Engineer: The target is a histidine kinase from Devosiaceae, possibly a single domain of it: MKPVTLPHPLYVQARGHLEQAIAVLSREPDAAPLIRLLDEAIDIAIELAHLPPSDITILRLTPSDEVRDKTGQE

The starting minibinder is: SNDRIKPVVEYFEAMLANEGEISSETLYTIVSGSKNTVRAQLEIADRRDPRRRAVLARQLAIAKEAEALAKQGRMEEVFPLLAKFVDIYKNN

Modelled complex:
């Protein structure tokens, strides 16, 4: 039985926005290539939401690790 | 992908399993992002499939209510709604 872990909240949030972009474009036939790229981005966001935090620490951009947002978006 | 709701269900199951350990900001962010996914899925759902659209509409209403409660800091009231969302998925 694998442990139940919370998804990384930023990727859940970002994915929601990507889904909305597809919905906006869904009735436009010329948008099909863009929609395919957005679908691929969603798949990546789903994968990244479940990666261990160590992959994220490579991208440290600020020294505010002491505040609650150092773990992403808690 | 055929089932964009399944990851949302998995997110909600994880939150239910960790209820005492989730910050209000994390709860709100996950619920809000998930509500947007459900809204988008309803918008693109086949209009000739009224059962699926009805299920998604119920789930969207639940996600919207959960989002509003989470924004107000009423975390204890959010978790029963997450459980209801999951139950709808499993029974449909």
């Amino acid at each position: 039985m694998k442990p139940v872990t919370l998804p990384h909240p930023l990727y859940v949030q970002a994915r929601g926005h990507l889904e909305q972009a597809i919905a906006v474009l869904s009735r436009e036939p010329d948008a099909a290539p863009l929609i395919r790229l957005l679908d691929e981005a969603i798949d990546i966001a789903i994968e990244l939401a479940h990666l261990p935090p160590s992959d994220i620490t490579i991208l440290r951009l600020t020294p505010s690790d002491e505040v609650r947002d150092k773990t992403g978006q808690e | 992908s055929n089932d964009r709701i399944k990851p949302v269900v998995e997110y909600f199951e994880a939150m239910l399993a960790n209820e005492g350990e989730i910050s209000s900001e994390t709860l709100y962010t996950i619920v809000s992002g998930s509500k947007n996914t459900v809204r988008a899925q309803l918008e693109i759902a086949d209009r000739r499939d009224p059962r699926r659209r009805a299920v998604l509409a119920r789930q969207l209403a639940i996600a919207k209510e959960a989002e509003a409660l989470a924004k107000q800091g009423r975390m204890e009231e959010v978790f029963p709604l997450l459980a209801k969302f999951v139950d709808i998925y499993k029974n449909n």

Analyst: All structures and outcomes here come from comparing computed models, and none is measured.

Engineer: With the starting design as the reference, does G33S hurt binding?

Analyst: Yes, predicted binding suffers badly. Binder G33, in helix 2, lightly brushes target V12, Q13 and G16. With serine there, no reliable complex emerges. The helices probably approach too closely to admit even a small side chain, so glycine stays.

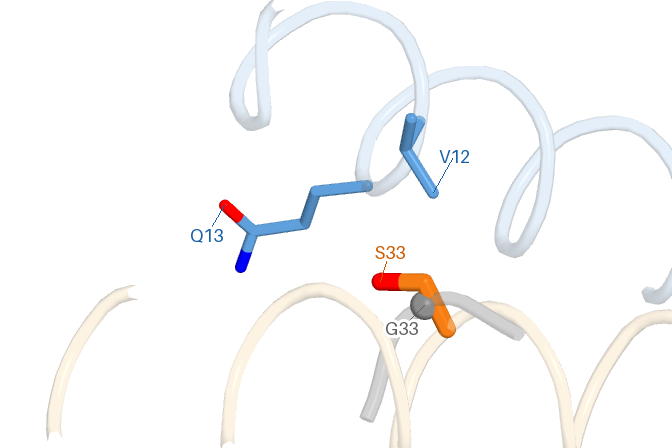
G33S beside target V12 and Q13, with the old side chain in gray, the new one in orange and target residues in blue. Here and below, any dashes link polar atoms that lie close in one sampled model; the description keeps to bonds found in a majority of the models.

Engineer: Does M15V/I22M favour or disfavour binding?

Analyst: It favours predicted binding and becomes the reference. Binder positions 15, in helix 1, and 22, in a loop, both rest against target L6 before and after, while binder A14 loses its L6 contact. A shorter side chain paired with a more flexible one may fit around that leucine better, but neither edit can be credited alone.

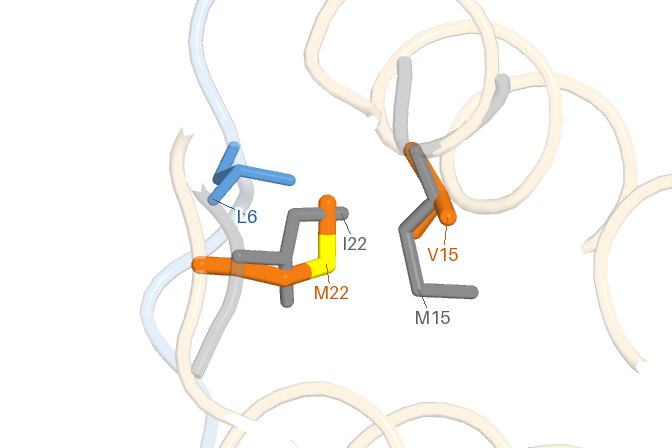
M15V/I22M with target L6.

Engineer: Does R39H/I44W gain or lose affinity relative to the reference?

Analyst: It loses predicted affinity and is dropped. In binder helix 2, position 39 only grazes target Q20 either way, while W44 trades isoleucine's contact with target A23 for I22 and S26. Binder T26 also settles against target P9, and binder N36 gains a hydrogen bond to Q20. These contacts do not explain the loss or show which edit causes it.

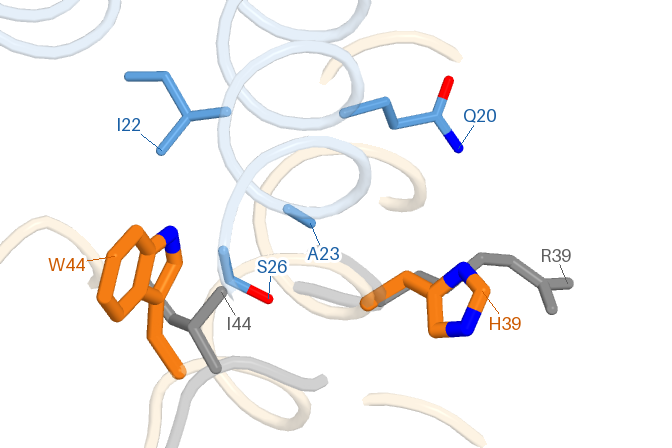
R39H/I44W with target Q20, I22, A23 and S26.

Engineer: I'm deciding whether to order A14Y/T37Y. Does it bind better or worse than the reference?

Analyst: Far worse, by prediction, so the reference stands. Binder A14, in helix 1, touches target V4, and binder T37, in helix 2, lies against target E19. With both tyrosines, the binder has no convincing placement. At least one ring may be too bulky for its site.

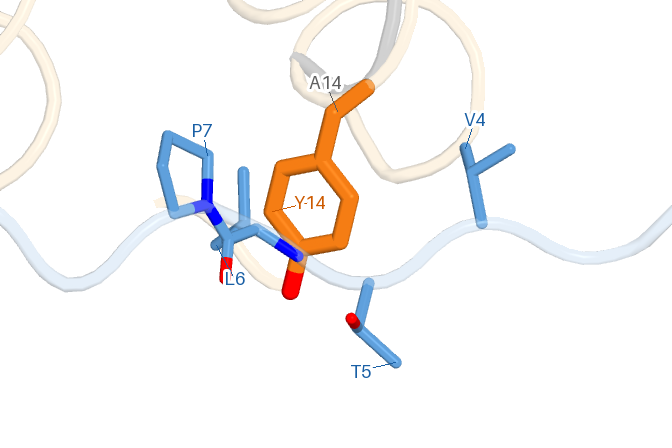
A14Y, laid onto the earlier design's pose, with target V4, T5, L6 and P7.

Engineer: Does T26D hurt binding?

Analyst: No, predicted binding is essentially unchanged. In helix 2, binder T26 skims target P9, and aspartate sits more fully against it. Elsewhere, binder R4 loses its salt bridge to target D43. Proline offers the new carboxylate no charged partner, which may limit any benefit. T26 stays.

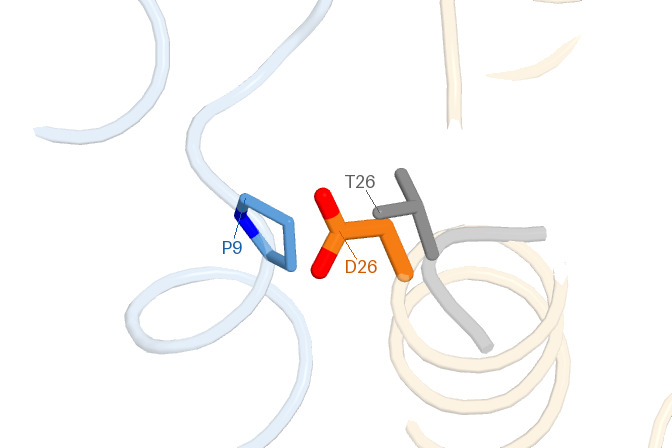
T26D with target P9.

Engineer: Comment on whether R4Y favours or disfavours binding.

Analyst: It strongly disfavours predicted binding. Binder R4, in a loop, forms salt bridges with target E19, D39 and D43 and leans on E19 and I42. It also makes a backbone hydrogen bond with target R15, despite their like charges. The tyrosine design yields no trustworthy complex, plausibly because a neutral ring cannot replace a positive charge at this acidic patch. R4 stays.

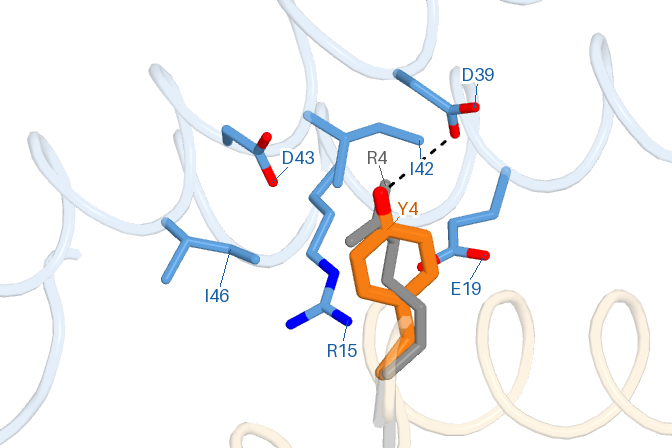
R4Y with target R15, E19, D39, I42, D43 and I46.

Engineer: Does A14M gain or lose affinity?

Analyst: Neither, in the prediction. Binder A14 contacts target V4, whereas methionine reaches T5, L6 and P7, and binder Y11 picks up target A49. However, binder V15 leaves target L6, and hydrogen bonds vanish from binder Y11 to target R15 and from binder N18 to the V4 backbone. Gains and losses may cancel, and the edit is not kept.

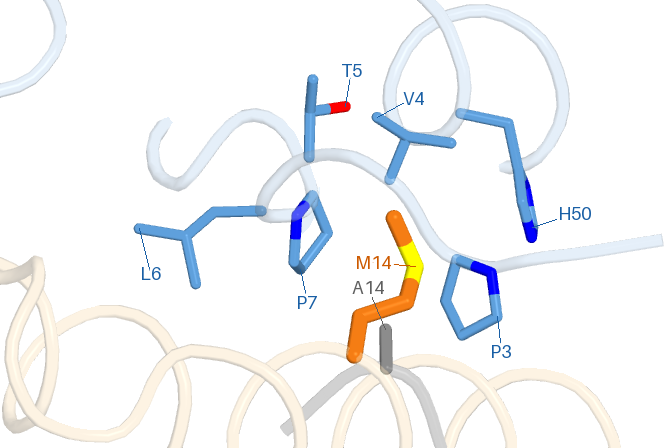
A14M with target P3, V4, T5, L6, P7 and H50.

Engineer: If I order R39E, should I expect better or worse binding?

Analyst: Better; predicted binding improves, and this becomes the reference. Binder position 39 makes only glancing contact with target Q20 as either residue, while binder N36 gains a hydrogen bond to Q20. That bond may help, but it also appears in the unfavourable R39H/I44W design, so the contacts do not fully explain why reversing this charge pays.

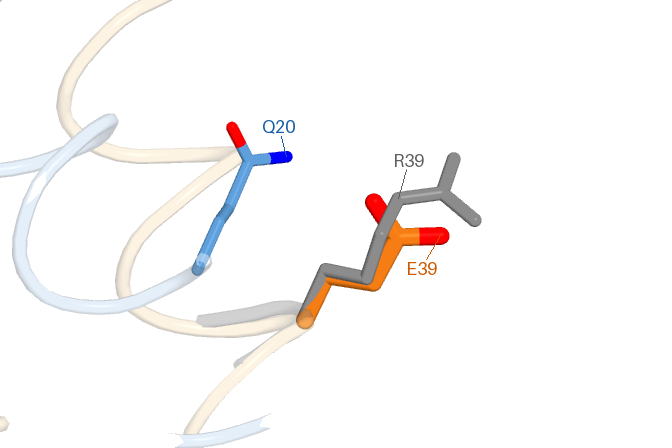
R39E with target Q20.

Engineer: Does T29Q/T37I hurt binding?

Analyst: Yes, it hurts modelled binding, so both helix 2 threonines stay. Binder Q29 keeps the contacts with target P9 and Q13. Binder I37 keeps target E19 and adds R15, while binder R4 loses contact with target I42. A nonpolar isoleucine may suit those charged neighbours poorly, though the two edits are not separated.

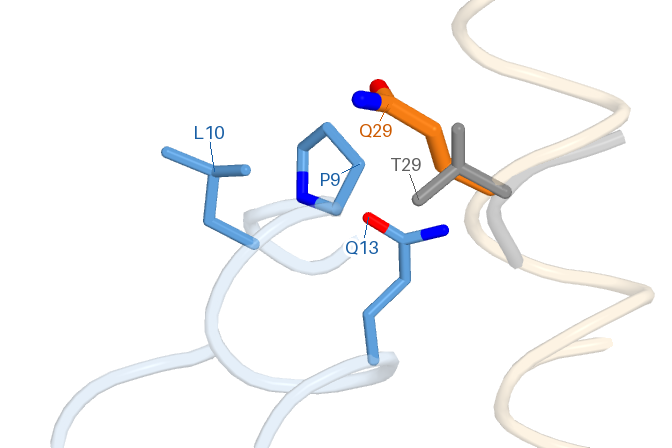
T29Q with target P9, L10 and Q13.

Engineer: Does Y11F favour or disfavour binding?

Analyst: It favours computed binding and is carried forward. In helix 1, binder Y11 lies against target P7, V12 and H50 and hydrogen-bonds to R15. Phenylalanine gives up that bond, keeps the packing and adds target A49. Binder T37 now touches R15 and hydrogen-bonds to it, suggesting that the tyrosine hydroxyl is dispensable when the arginine has another partner.

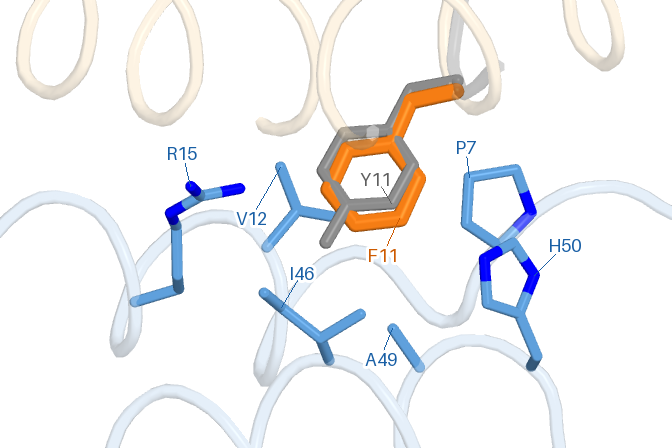
Y11F with target P7, V12, R15, I46, A49 and H50.

Engineer: Tell me whether I30K loses or gains affinity.

Analyst: It loses a great deal of predicted affinity. Binder I30, in helix 2, nestles against target P7 and P9, and with lysine no dependable binding arrangement is found. The likely cost is burying a charge against nonpolar proline rings. I30 stays.

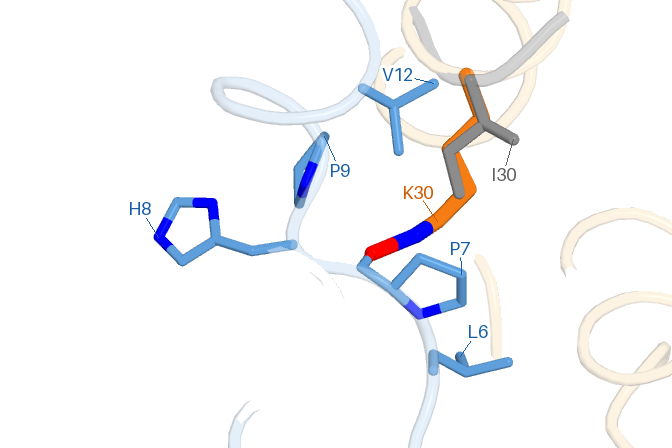
I30K with target L6, P7, H8, P9 and V12.

Engineer: I'm considering E10L/F11H. Does it bind better or worse than the reference?

Analyst: Neither; predicted binding is about the same. Binder E10, in helix 1, just reaches target H50, and leucine has no lasting target contact. Binder H11 keeps target P7 and V12 but exchanges phenylalanine's packing against A49 and H50 for a hydrogen bond to H50. That polar contact may offset the lost packing, although E10L could also contribute. Neither edit is kept.

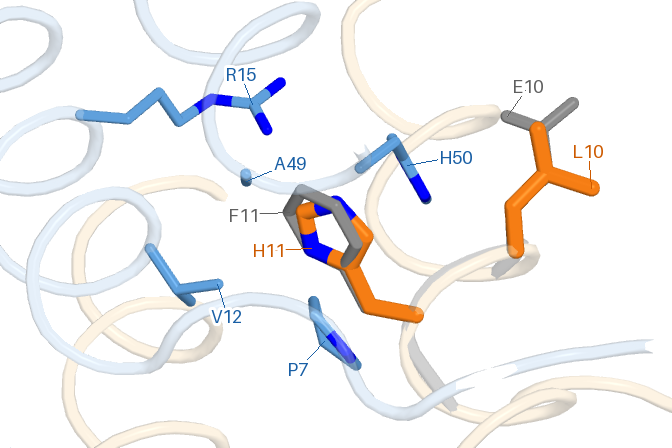
E10L/F11H, with the old binder laid onto the new pose, beside target P7, V12, R15, A49 and H50.

Engineer: Does A14L hurt binding?

Analyst: No, modelled binding hardly moves. In this reference, binder A14 only skirts target V4, T5, L6 and P7, while leucine makes firmer contact with P7. There seems to be room beside this target loop but little reward for filling it. Alanine stays.

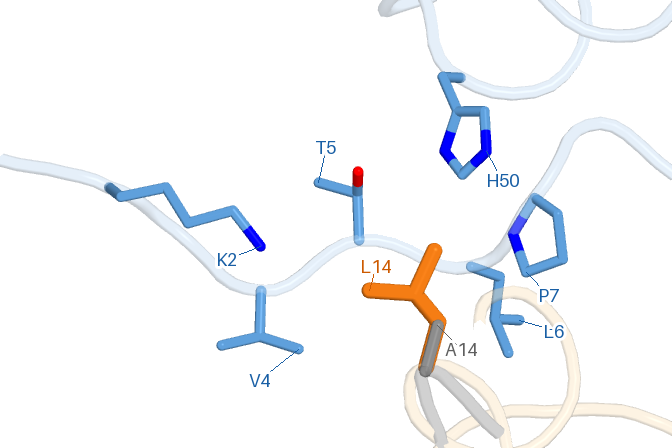
A14L with target K2, V4, T5, L6, P7 and H50.

Engineer: Is A40R favourable or unfavourable for binding?

Analyst: It is predicted to be highly unfavourable. Binder A40, in helix 2, tucks its methyl group against target E19 and Q20. The arginine design has no credible docked structure. Although E19 offers an opposite charge, the space is probably too tight for so long a side chain. The reference stands.

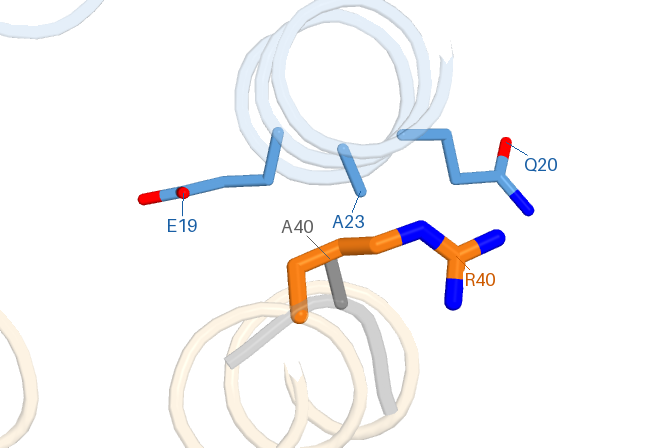
A40R with target E19, Q20 and A23.

Engineer: Does F11D lose or gain affinity relative to the reference?

Analyst: It gains predicted affinity and becomes the reference. Binder D11 still touches target P7 and replaces the ring's packing against V12, A49 and H50 with a salt bridge to R15 and a hydrogen bond to H50. Binder R4 loses its backbone hydrogen bond with R15 and its bridge to target D43, but also escapes R15's nearby positive charge. Better charge pairing plausibly outweighs the lost packing.

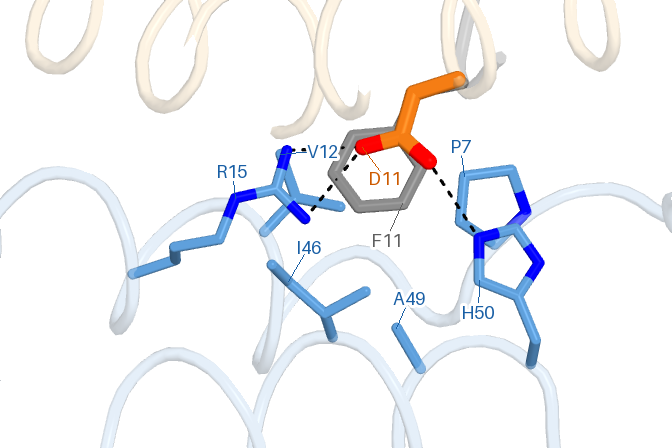
F11D with target P7, V12, R15, I46, A49 and H50.

Engineer: Would ordering S1N/R4L give me better or worse binding?

Analyst: Worse; predicted binding drops, and neither loop edit is kept. Binder S1 faintly contacts target D43, while asparagine finds no stable partner. Binder L4 still touches target E19 but lacks arginine's contact with I42 and its salt bridges to E19 and D39. Losing that charge is the likely cause, consistent with R4Y, though this pair does not isolate it.

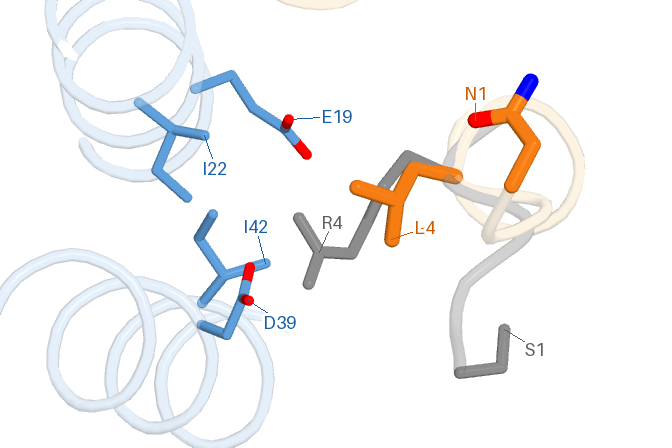
S1N/R4L with target E19, I22, D39 and I42.

Engineer: Does T26I hurt binding?

Analyst: No, computed binding is essentially unchanged. Either side chain at binder position 26 rests on target P9, while target L6 gains contact with binder N18 and loses it with binder I30. Together with T26D, this suggests a position tolerant of quite different chemistry. Threonine stays.

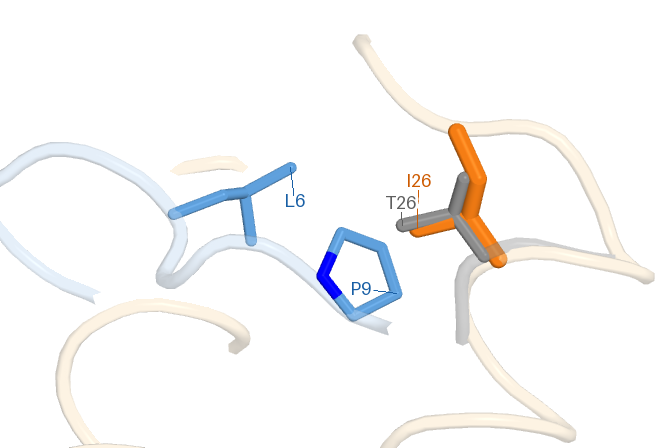
T26I with target L6 and P9.

Engineer: Does A14R favour or disfavour binding?

Analyst: It does neither in the prediction, so it is not kept. Where binder A14 only brushes the target loop, arginine lies along target V4, T5, P7 and H50 and hydrogen-bonds to T5, including its backbone. Target L6 again swaps binder I30 for N18. The cost of ordering and desolvating a long, charged side chain may cancel the added contacts.

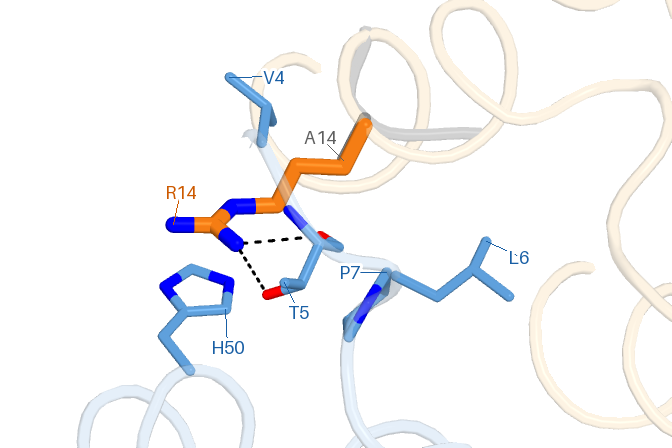
A14R with target V4, T5, L6, P7 and H50.

Engineer: Which design ranks best overall?

Analyst: The one carrying Y11D/M15V/I22M/R39E, which is predicted to bind far better than the start and has a confidently modelled interface: SNDRIKPVVEDFEAVLANEGEMSSETLYTIVSGSKNTVEAQLEIADRRDPRRRAVLARQLAIAKEAEALAKQGRMEEVFPLLAKFVDIYKNN

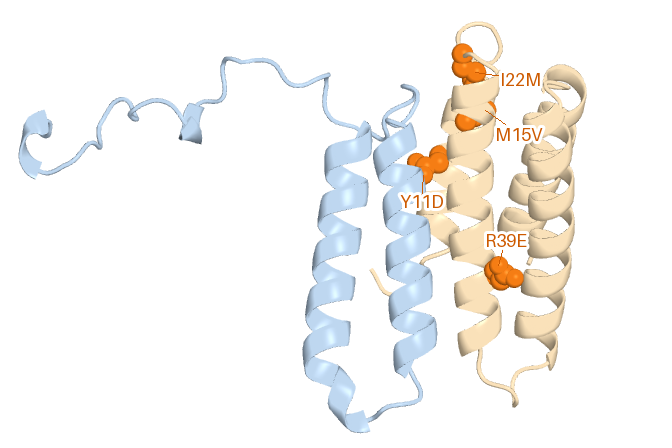
The whole final complex, with the target in pale blue, the binder in pale orange and the side chains that differ from the start as orange spheres.

Engineer: What does this target want from a binder?

Analyst: The predictions favour matched charges: binder R4 at target E19 and D39, and binder D11 at target R15 and H50. At position 11, aspartate outranks phenylalanine, which outranks tyrosine. Glutamate is also preferred to arginine at binder position 39, for less obvious reasons.

They favour nonpolar side chains along the target's L6, P7 and P9, supplied by binder I30 and the V15/M22 pair. Where helix 2 meets the target helix, binder G33 and A40 are best left small. Nearby, binder N36 and Q41 hydrogen-bond to target Q20 and E19 respectively, though no edit tests either directly.

They argue against removing binder R4, putting lysine at 30 or enlarging 33 or 40. Larger residues at binder positions 37 and 44 also merit caution, but that evidence comes only from paired edits. Single edits at 14 and 26 leave predicted binding about level even when they add contacts, so a contact's chemistry and fit appear to matter more than its mere presence.